# Mutating a minibinder against a PCBER1-like protein

The target is isoflavone reductase homolog PCBER1-like from Mesangiospermae, possibly a single domain of it: FVEPAKSAYATKARIRRTIEAEGIPYTYVSSNFFAAYFLPSLSQPGGATSPPRDKVVILGDGNPKAVFNKEEDIATYIIKAVDDPRTLNKILYIRPSANALSFNDLVSLWENKIGKTLERIYVPEEQLIKQIQESSPPLNMILSIAHCVYVKGDHTNFEIEPSFGVEATTLYPDVKYTTVDEFLNQFL

The starting minibinder has 63 residues: MFFRIFIFKRKKNRYLLILFFGDGDVIILRSPRADKLLEALKELPDSKDYSSSFLEALAKFLS

Co-folded model of the target and the binder:
């Protein structure tokens, strides 16, 4: 992890260890990325409210997969989980298979929707780390989180170990989540 | 890191506390008793590594 995200994750981990040490029954929810926060801009800098149509910046090599969830679907899974014995003292990972996409796949999906190829500009990890170090809050937090996910693959670089975690779509297969494909249609 | 806390009173003096973090992660505390949560807060490490807004929000819900 890179600062400031590293310290934020360490703080959250310490809170979790305290809950466990006190014997408080819990469920931790890993919501991954909010679709409404990251997809309108296609994770581009500068606060765009619609995806790019000519150039796209890709952090790293574009191969690590990020997971995107619509906020309403996150809420649905939380409501189902609060009293479910299968989530007691576990991490609930919300990782729908259709919404685990690499940056390259995300760009390809958008290109197919608009019928146009975008110029892809890849930012190497070293350059991204330098940009984080030179940035002030809140941008440095946003960039360091993006580094964790798009460069280090923190959403998907591990298998869910059943003794500690469960996957939401496996537990609740009847919940119909919004796919990234469907979410992007609103920007056509 | 910003978060919001919701407390839902359940049947039989049970409580559900939900902590939403700014990155979308959630901690659901399924404790039937609020006093155990307060005891856990007293055991937290040195506050220099915690958001003071987190501690303040939990204290409001527990008082």
């Amino acid at each position: 992890f890179v600062e400031p995200a590293k310290s934020a994750y360490a703080t959250k981990a310490r809170i979790r260890r305290t809950i466990e040490a006190e014997g408080i029954p819990y469920t931790y929810v890993s919501s991954n990325f909010f679709a409404a926060y990251f997809l309108p801009s296609l994770s581009q800098p500068g606060g765009a409210t619609s995806p790019p149509r000519d150039k796209v910046v890709i952090l790293g090599d574009g191969n690590p997969k990020a997971v995107f969830n619509k906020e309403e679907d996150i809420a649905t899974y939380i409501i189902k989980a609060v009293d479910d014995p299968r989530t007691l003292n576990k991490i609930l990972y919300i990782r729908p298979s259709a919404n685990a996409l690499s940056f390259n796949d995300l760009v390809s999906l958008w290109e197919n929707k608009i019928g146009k190829t975008l110029e892809r500009i890849y930012v190497p990890e070293e350059q991204l780390i330098k940009q984080i170090q030179e940035s002030s809050p809140p941008l440095n937090m946003i960039l360091s989180i993006a580094h964790c996910v798009y460069v280090k693959g923190d959403h998907t670089n591990f298998e869910i170990e059943p003794s500690f975690g469960v996957e939401a779509t496996t537990l609740y297969p009847d919940v119909k989540y919004t796919t990234v494909d469907e979410f992007l249609n609103q920007f056509l | 890191m910003f978060f919001r806390i919701f407390i839902f009173k359940r049947k039989k003096n049970r409580y559900l506390l939900i902590l939403f973090f700014g990155d979308g992660d959630v901690i659901i505390l399924r404790s039937p008793r609020a006093d155990k949560l307060l005891e856990a807060l007293k055991e937290l490490p040195d506050s220099k590594d915690y958001s003071s807004s987190f501690l303040e929000a939990l204290a409001k819900f527990l008082s």

The binder's third strand pairs with the target strand running from Tyr26 to Ser30. One neighboring target helix presents Lys12, Ile15 and Ile19, and another presents Ile78 and Val82.

All structures and mutation effects here are inferred from computational predictions, not measured. Each mutant is made from the incumbent, the best binder design so far.

## The paired strands and their surroundings

Binder Arg30 ends the third strand, touching target Pro25, Tyr26 and Leu88 and hydrogen-bonding to Thr27 and Thr87. What does p.Arg30Tyr do?

This mutant is expected to be a stronger binder and becomes the incumbent. The tyrosine keeps a backbone hydrogen bond with target Pro25, packs against Pro25, Tyr26 and Asp83, and bonds to Asp83's backbone. A rigid ring may suit this surface better than flexible arginine.

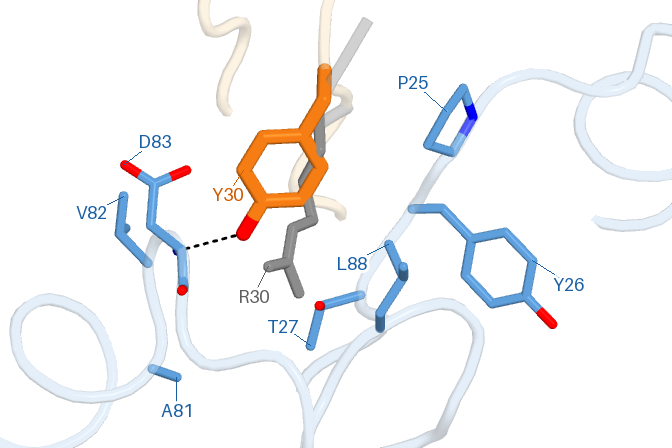
The p.Arg30Tyr site, with the old side chain gray, the new one orange, and target residues including Pro25, Tyr26 and Asp83 blue. Only one of the repeated predictions is pictured each time, with dashes for its possible hydrogen bonds; the text counts only contacts that most of the models share.

Binder Leu16 touches target Val82, Val26 touches target Val29 and Ile78, and Glu43 forms a salt bridge with target Arg14. How do p.Leu16Phe, p.Val26Leu and p.Glu43Tyr fare together?

A weaker binder is expected. Phe16 and Leu26 keep the same partners, while Tyr43 trades the bridge for target Thr18 and Glu22. Either added bulk or the lost charge pair could be responsible.

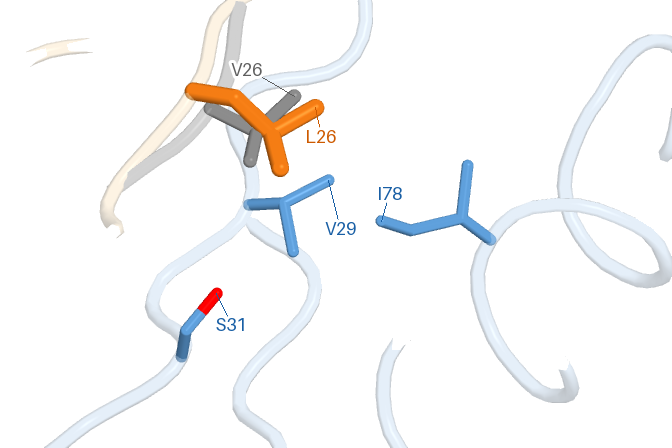
The p.Val26Leu site beside target Val29, Ser31 and Ile78.

What if p.Val26Ile, also against target Val29 and Ile78, accompanies p.Ser53Lys, at a second-helix position without a steady partner?

The prediction is weaker binding. Ile26 retains its neighbors and Lys53 reaches target Glu72, but binder Arg10 loses its salt bridge to target Asp83, which may contribute.

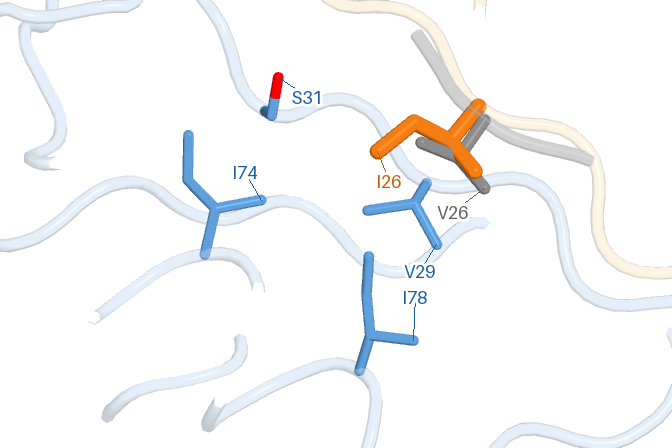
The p.Val26Ile site with target Val29, Ile74 and Ile78.

Flanking binder Val26, Asp25 pairs with target Lys12 and Arg16, and Ile27 rests on target Ile19 and Tyr28. What follows from p.Asp25Ile, p.Val26Leu and p.Ile27Met?

This combination is expected to be a far weaker binder. It cannot be placed reliably, so its contacts are unknown. Removing the acid is one plausible cause.

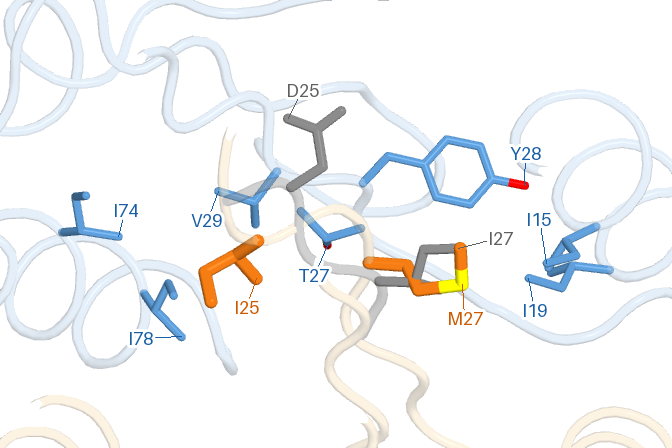
The p.Asp25Ile and p.Ile27Met sites with target Ile19, Tyr28 and Val29.

Binder Leu37, in the first helix, has no lasting target contact. How does p.Leu37Ile do alongside p.Val26Met in the paired strand?

Predicted binding weakens. Met26 still touches target Val29 and Ile78, and Ile37 meets target Thr18 and Ile19, while binder Leu44 leaves target Ile15. The helix may sit less comfortably, though neither mutation is isolated.

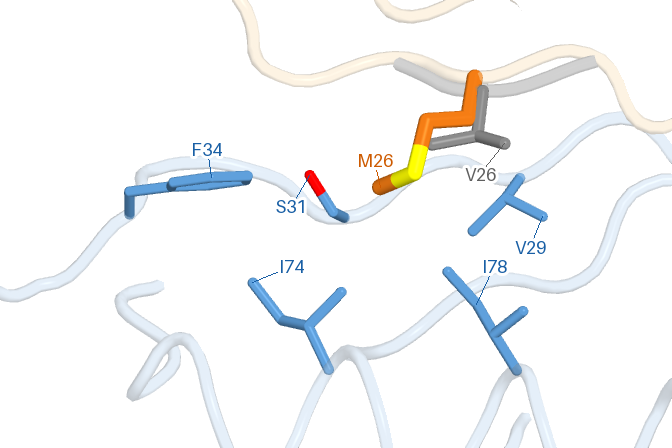
The p.Val26Met site with target Val29, Phe34 and Ile78.

Binder Leu29 nestles among target Ile19, Ile24 and Tyr26, and Leu44 touches target Ile15. What happens with p.Leu29Gln, p.Leu37Gln and p.Leu44Ile?

A far weaker binder is expected, with no trustworthy placement on the target. Polar glutamine at position 29 may be a poor match for this hydrophobic patch.

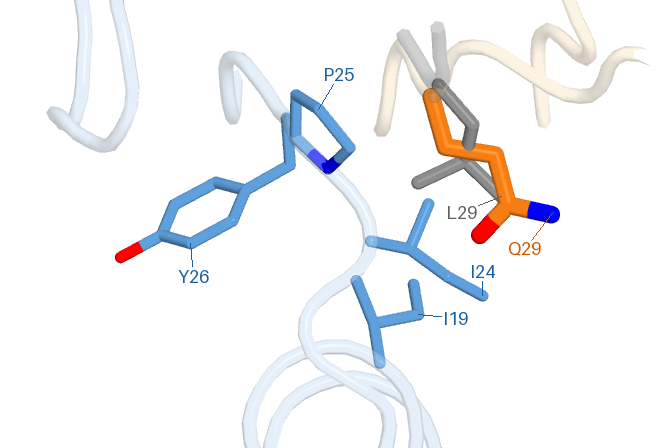
The p.Leu29Gln site with target Ile19, Ile24 and Tyr26.

Binder Gly24 bonds through its backbone to target Ser31, and Lys36 touches target Glu22. What about p.Gly24Val and p.Lys36Glu with p.Leu37Gln?

The mutant is predicted to bind more weakly. Val24 adds target Phe34 and Gln37 reaches target Ile24, but Glu36 has no steady partner. The binder shifts and its Phe21 leaves target Lys12, suggesting that the new packing displaces useful contacts.

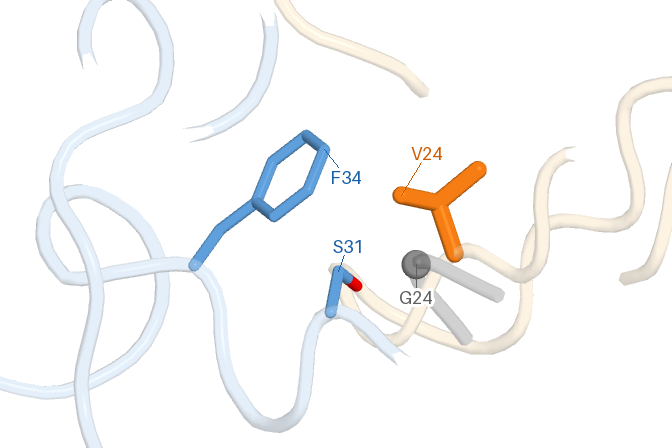
The p.Gly24Val site beside target Ser31 and Phe34.

What does p.Val26Ile do alone, where valine touches target Val29 and Ile78?

It yields what is expected to be a weaker binder. Local partners persist, but contacts rearrange elsewhere: binder Arg10 loses its bridge to target Asp83, and Leu16 leaves target Val82. In this incumbent, the extra methyl group may disturb the fit.

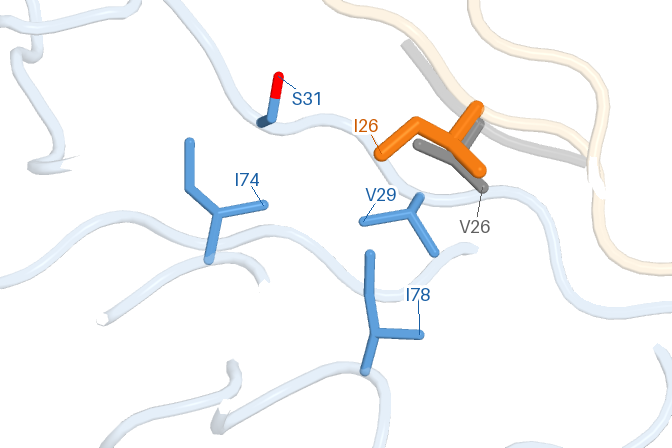
The p.Val26Ile site amid target Val29, Ser31 and Ile78.

## The helices and flanking loops

Binder Ala40 only grazes target Ile15 and Thr18, while Tyr50 and Phe61 lack steady partners. What comes of p.Ala40Phe, p.Tyr50Ile and p.Phe61Arg?

The result is expected to be a far stronger binder, and all three mutations join the incumbent. Phe40 packs against target Ile19 and Ile24, Arg61 meets target Ile79, and Ile50 stays unengaged. The ring plausibly fills hydrophobic space that alanine leaves empty, but the credit cannot be divided.

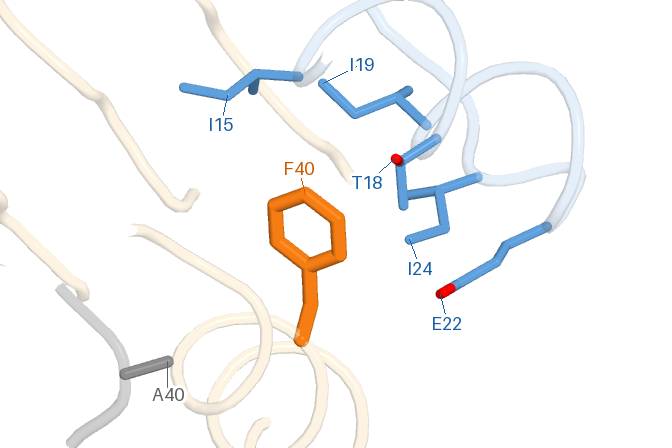
The p.Ala40Phe site near target Ile19 and Ile24, with the old binder overlaid on the new pose.

Binder Asp23 forms a salt bridge with target Lys12, and Glu43 sits near the like-charged target Glu22. How do p.Asp23Gln and p.Glu43Asp fare?

Expected binding is far weaker. Gln23 merely brushes target Asn32 and Ile145, and Asp43 remains near target Glu22. The pair seems to remove an attraction while preserving a repulsion.

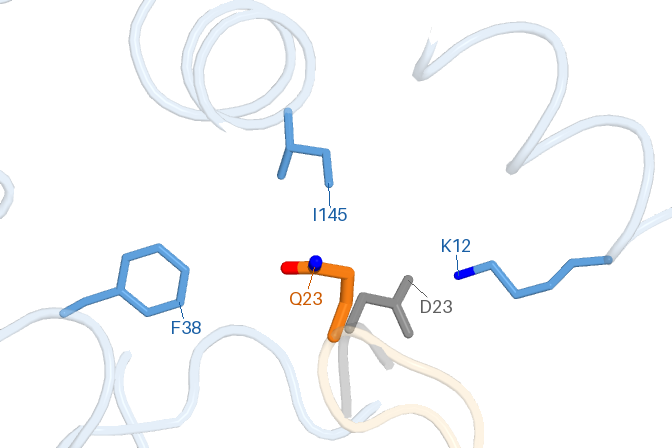
The p.Asp23Gln site with target Lys12, Phe38 and Ile145.

Binder Leu19, in the second strand, has only a glancing contact with target Ile15. What does p.Leu19Pro do?

A far weaker binder is predicted. Proline makes no steady contact, and the binder moves on the target. Lacking a backbone amide hydrogen, proline probably disrupts the sheet supporting the interface.

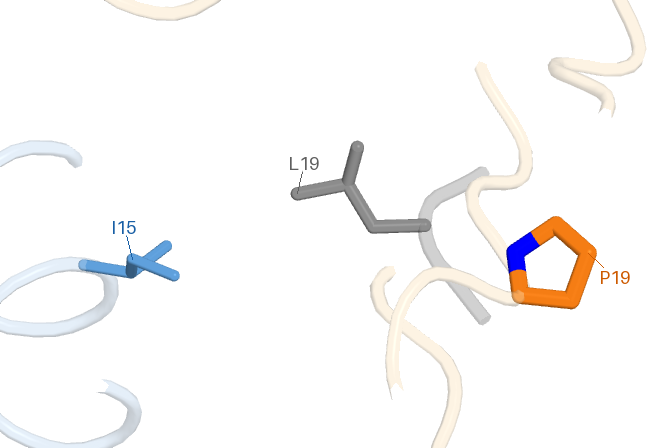
The p.Leu19Pro site with target Ile15.

Binder Pro45, in a loop, now leans on target Ile15. What is the effect of p.Pro45Glu?

Predicted binding is about the same, and the incumbent stays. Glu45 disengages, but binder Asp49 picks up target Ile15 and a salt bridge to target Arg14, perhaps compensating.

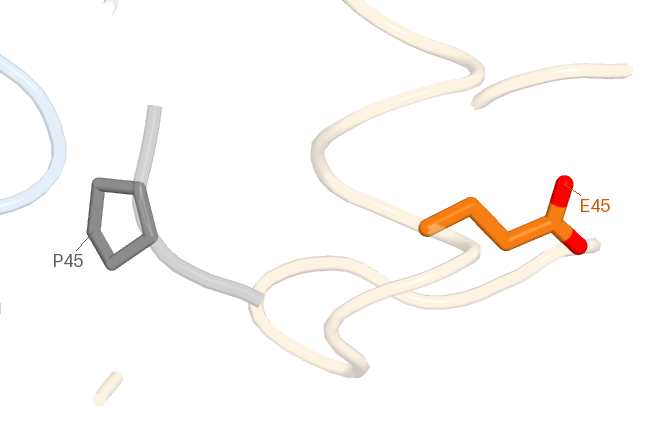
The p.Pro45Glu site, with the old binder overlaid on the new pose.

Binder Phe21 lies against target Lys12 and Ile15. What if p.Phe21Ala accompanies p.Pro45Leu?

This mutant is expected to be a weaker binder. Neither new residue holds a target contact. Since position 45 tolerates glutamate, the missing ring is the likelier cause.

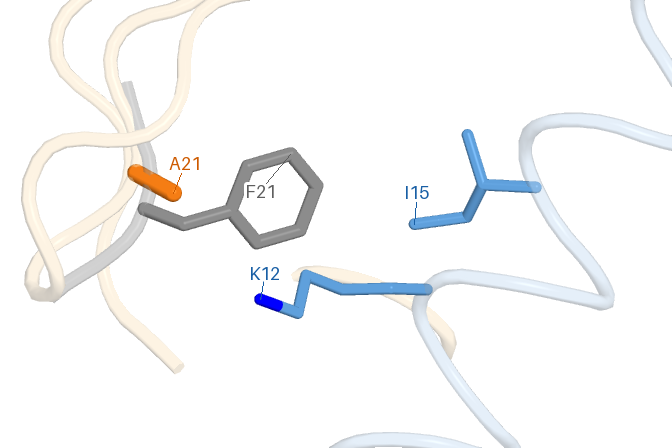
The p.Phe21Ala site with target Lys12 and Ile15.

How does p.Asp23Tyr alone fare at the loop position paired with target Lys12?

Weaker binding is expected. Tyr23 packs against target Ile145, which apparently does not repay the lost salt bridge.

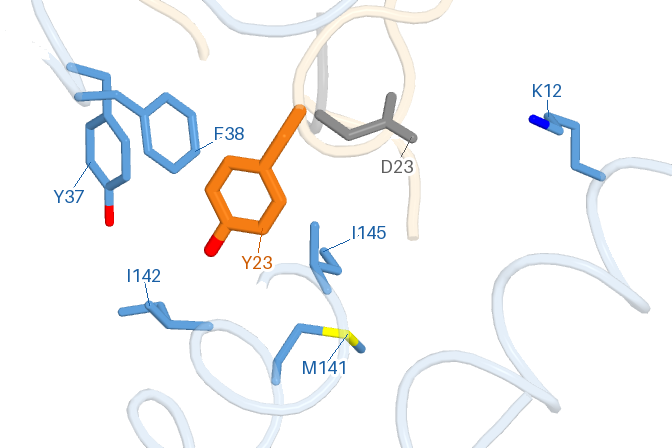
The p.Asp23Tyr site with target Lys12, Phe38 and Ile145.

Binder Val26 now rests on target Val29, and Glu43 remains near target Glu22. What do p.Val26Ile and p.Glu43Leu do together?

They give what is expected to be a stronger binder, the new incumbent. Ile26 keeps its contacts, Leu43 packs against target Thr18 and Glu22, and binder Phe20 and Phe54 gain target Phe34. Relief of charge repulsion is a plausible reason. Ile26 alone is unfavorable in the earlier background, so its contribution here is uncertain.

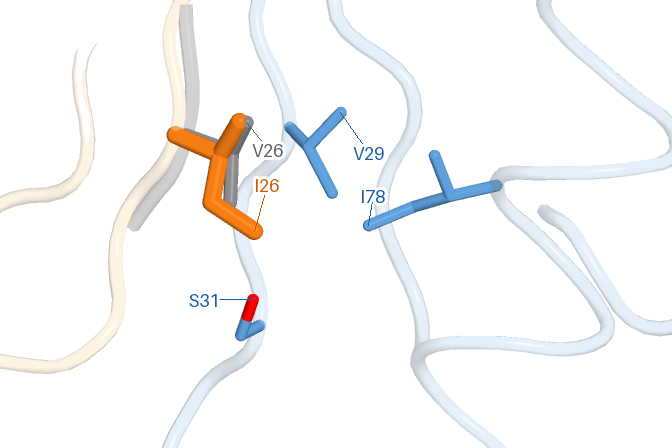
The p.Val26Ile site next to target Val29, Ser31 and Ile78.

Binder Phe40 covers target Thr18, Ile19 and Ile24. What follows from p.Phe40Asp?

The expectation is a far weaker binder. Asp40 holds none of these contacts, probably because a short, charged side chain cannot cover a largely hydrophobic surface.

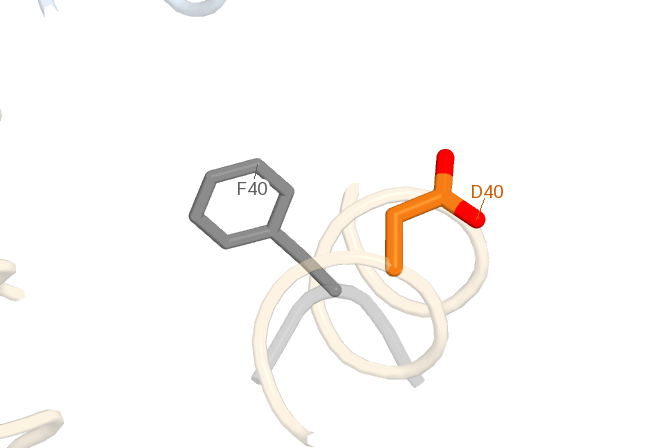
The p.Phe40Asp site, with the old binder overlaid on the new pose.

Binder Gly22, Lys36 and Ser53 currently lack steady partners. What about p.Gly22Glu, p.Lys36Val and p.Ser53Lys?

Expected binding is essentially unchanged, so the incumbent remains. The new glutamate touches target Met141, while the other two stay unengaged, suggesting that these positions are peripheral.

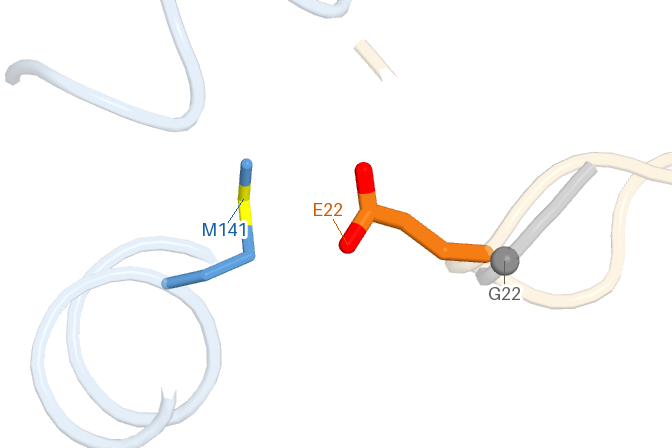
The p.Gly22Glu site beside target Met141.

## The whole interface

The best design carries p.Val26Ile, p.Arg30Tyr, p.Ala40Phe, p.Glu43Leu, p.Tyr50Ile and p.Phe61Arg, and is expected to be a far stronger binder than the starting design.

Its sequence is: MFFRIFIFKRKKNRYLLILFFGDGDIIILYSPRADKLLEFLKLLPDSKDISSSFLEALAKRLS

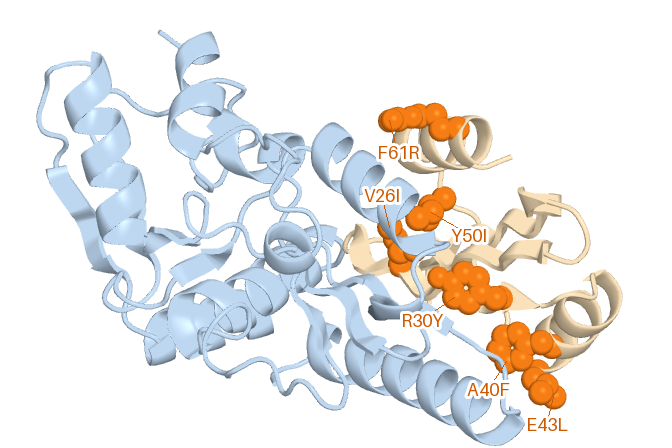
The final complex, with the target pale blue, the binder pale orange, and side chains that differ from the start as orange spheres.

The predictions favor a binder strand paired with the target's backbone through positions 26, 28 and 30, with hydrophobic side chains at 26 to 29 and tyrosine at 30. Beside it, they favor Phe21, Phe40 and a nonpolar residue at 43 along the target helix bearing Ile15 and Ile19, plus acids at 23 and 25 facing target Lys12. On the other flank, binder Phe54, Leu58, Arg61 and Leu62 cover the target helix bearing Ile78 and Ile79, though their separate contributions are untested.

The predictions disfavor proline at binder position 19, aspartate at 40 and loss of the acid at 23. Combined mutants also caution against a polar residue at 29 or a small one at 21. Enlarging position 26 calls for care, as only isoleucine appears in a favored mutant, and only alongside Leu43.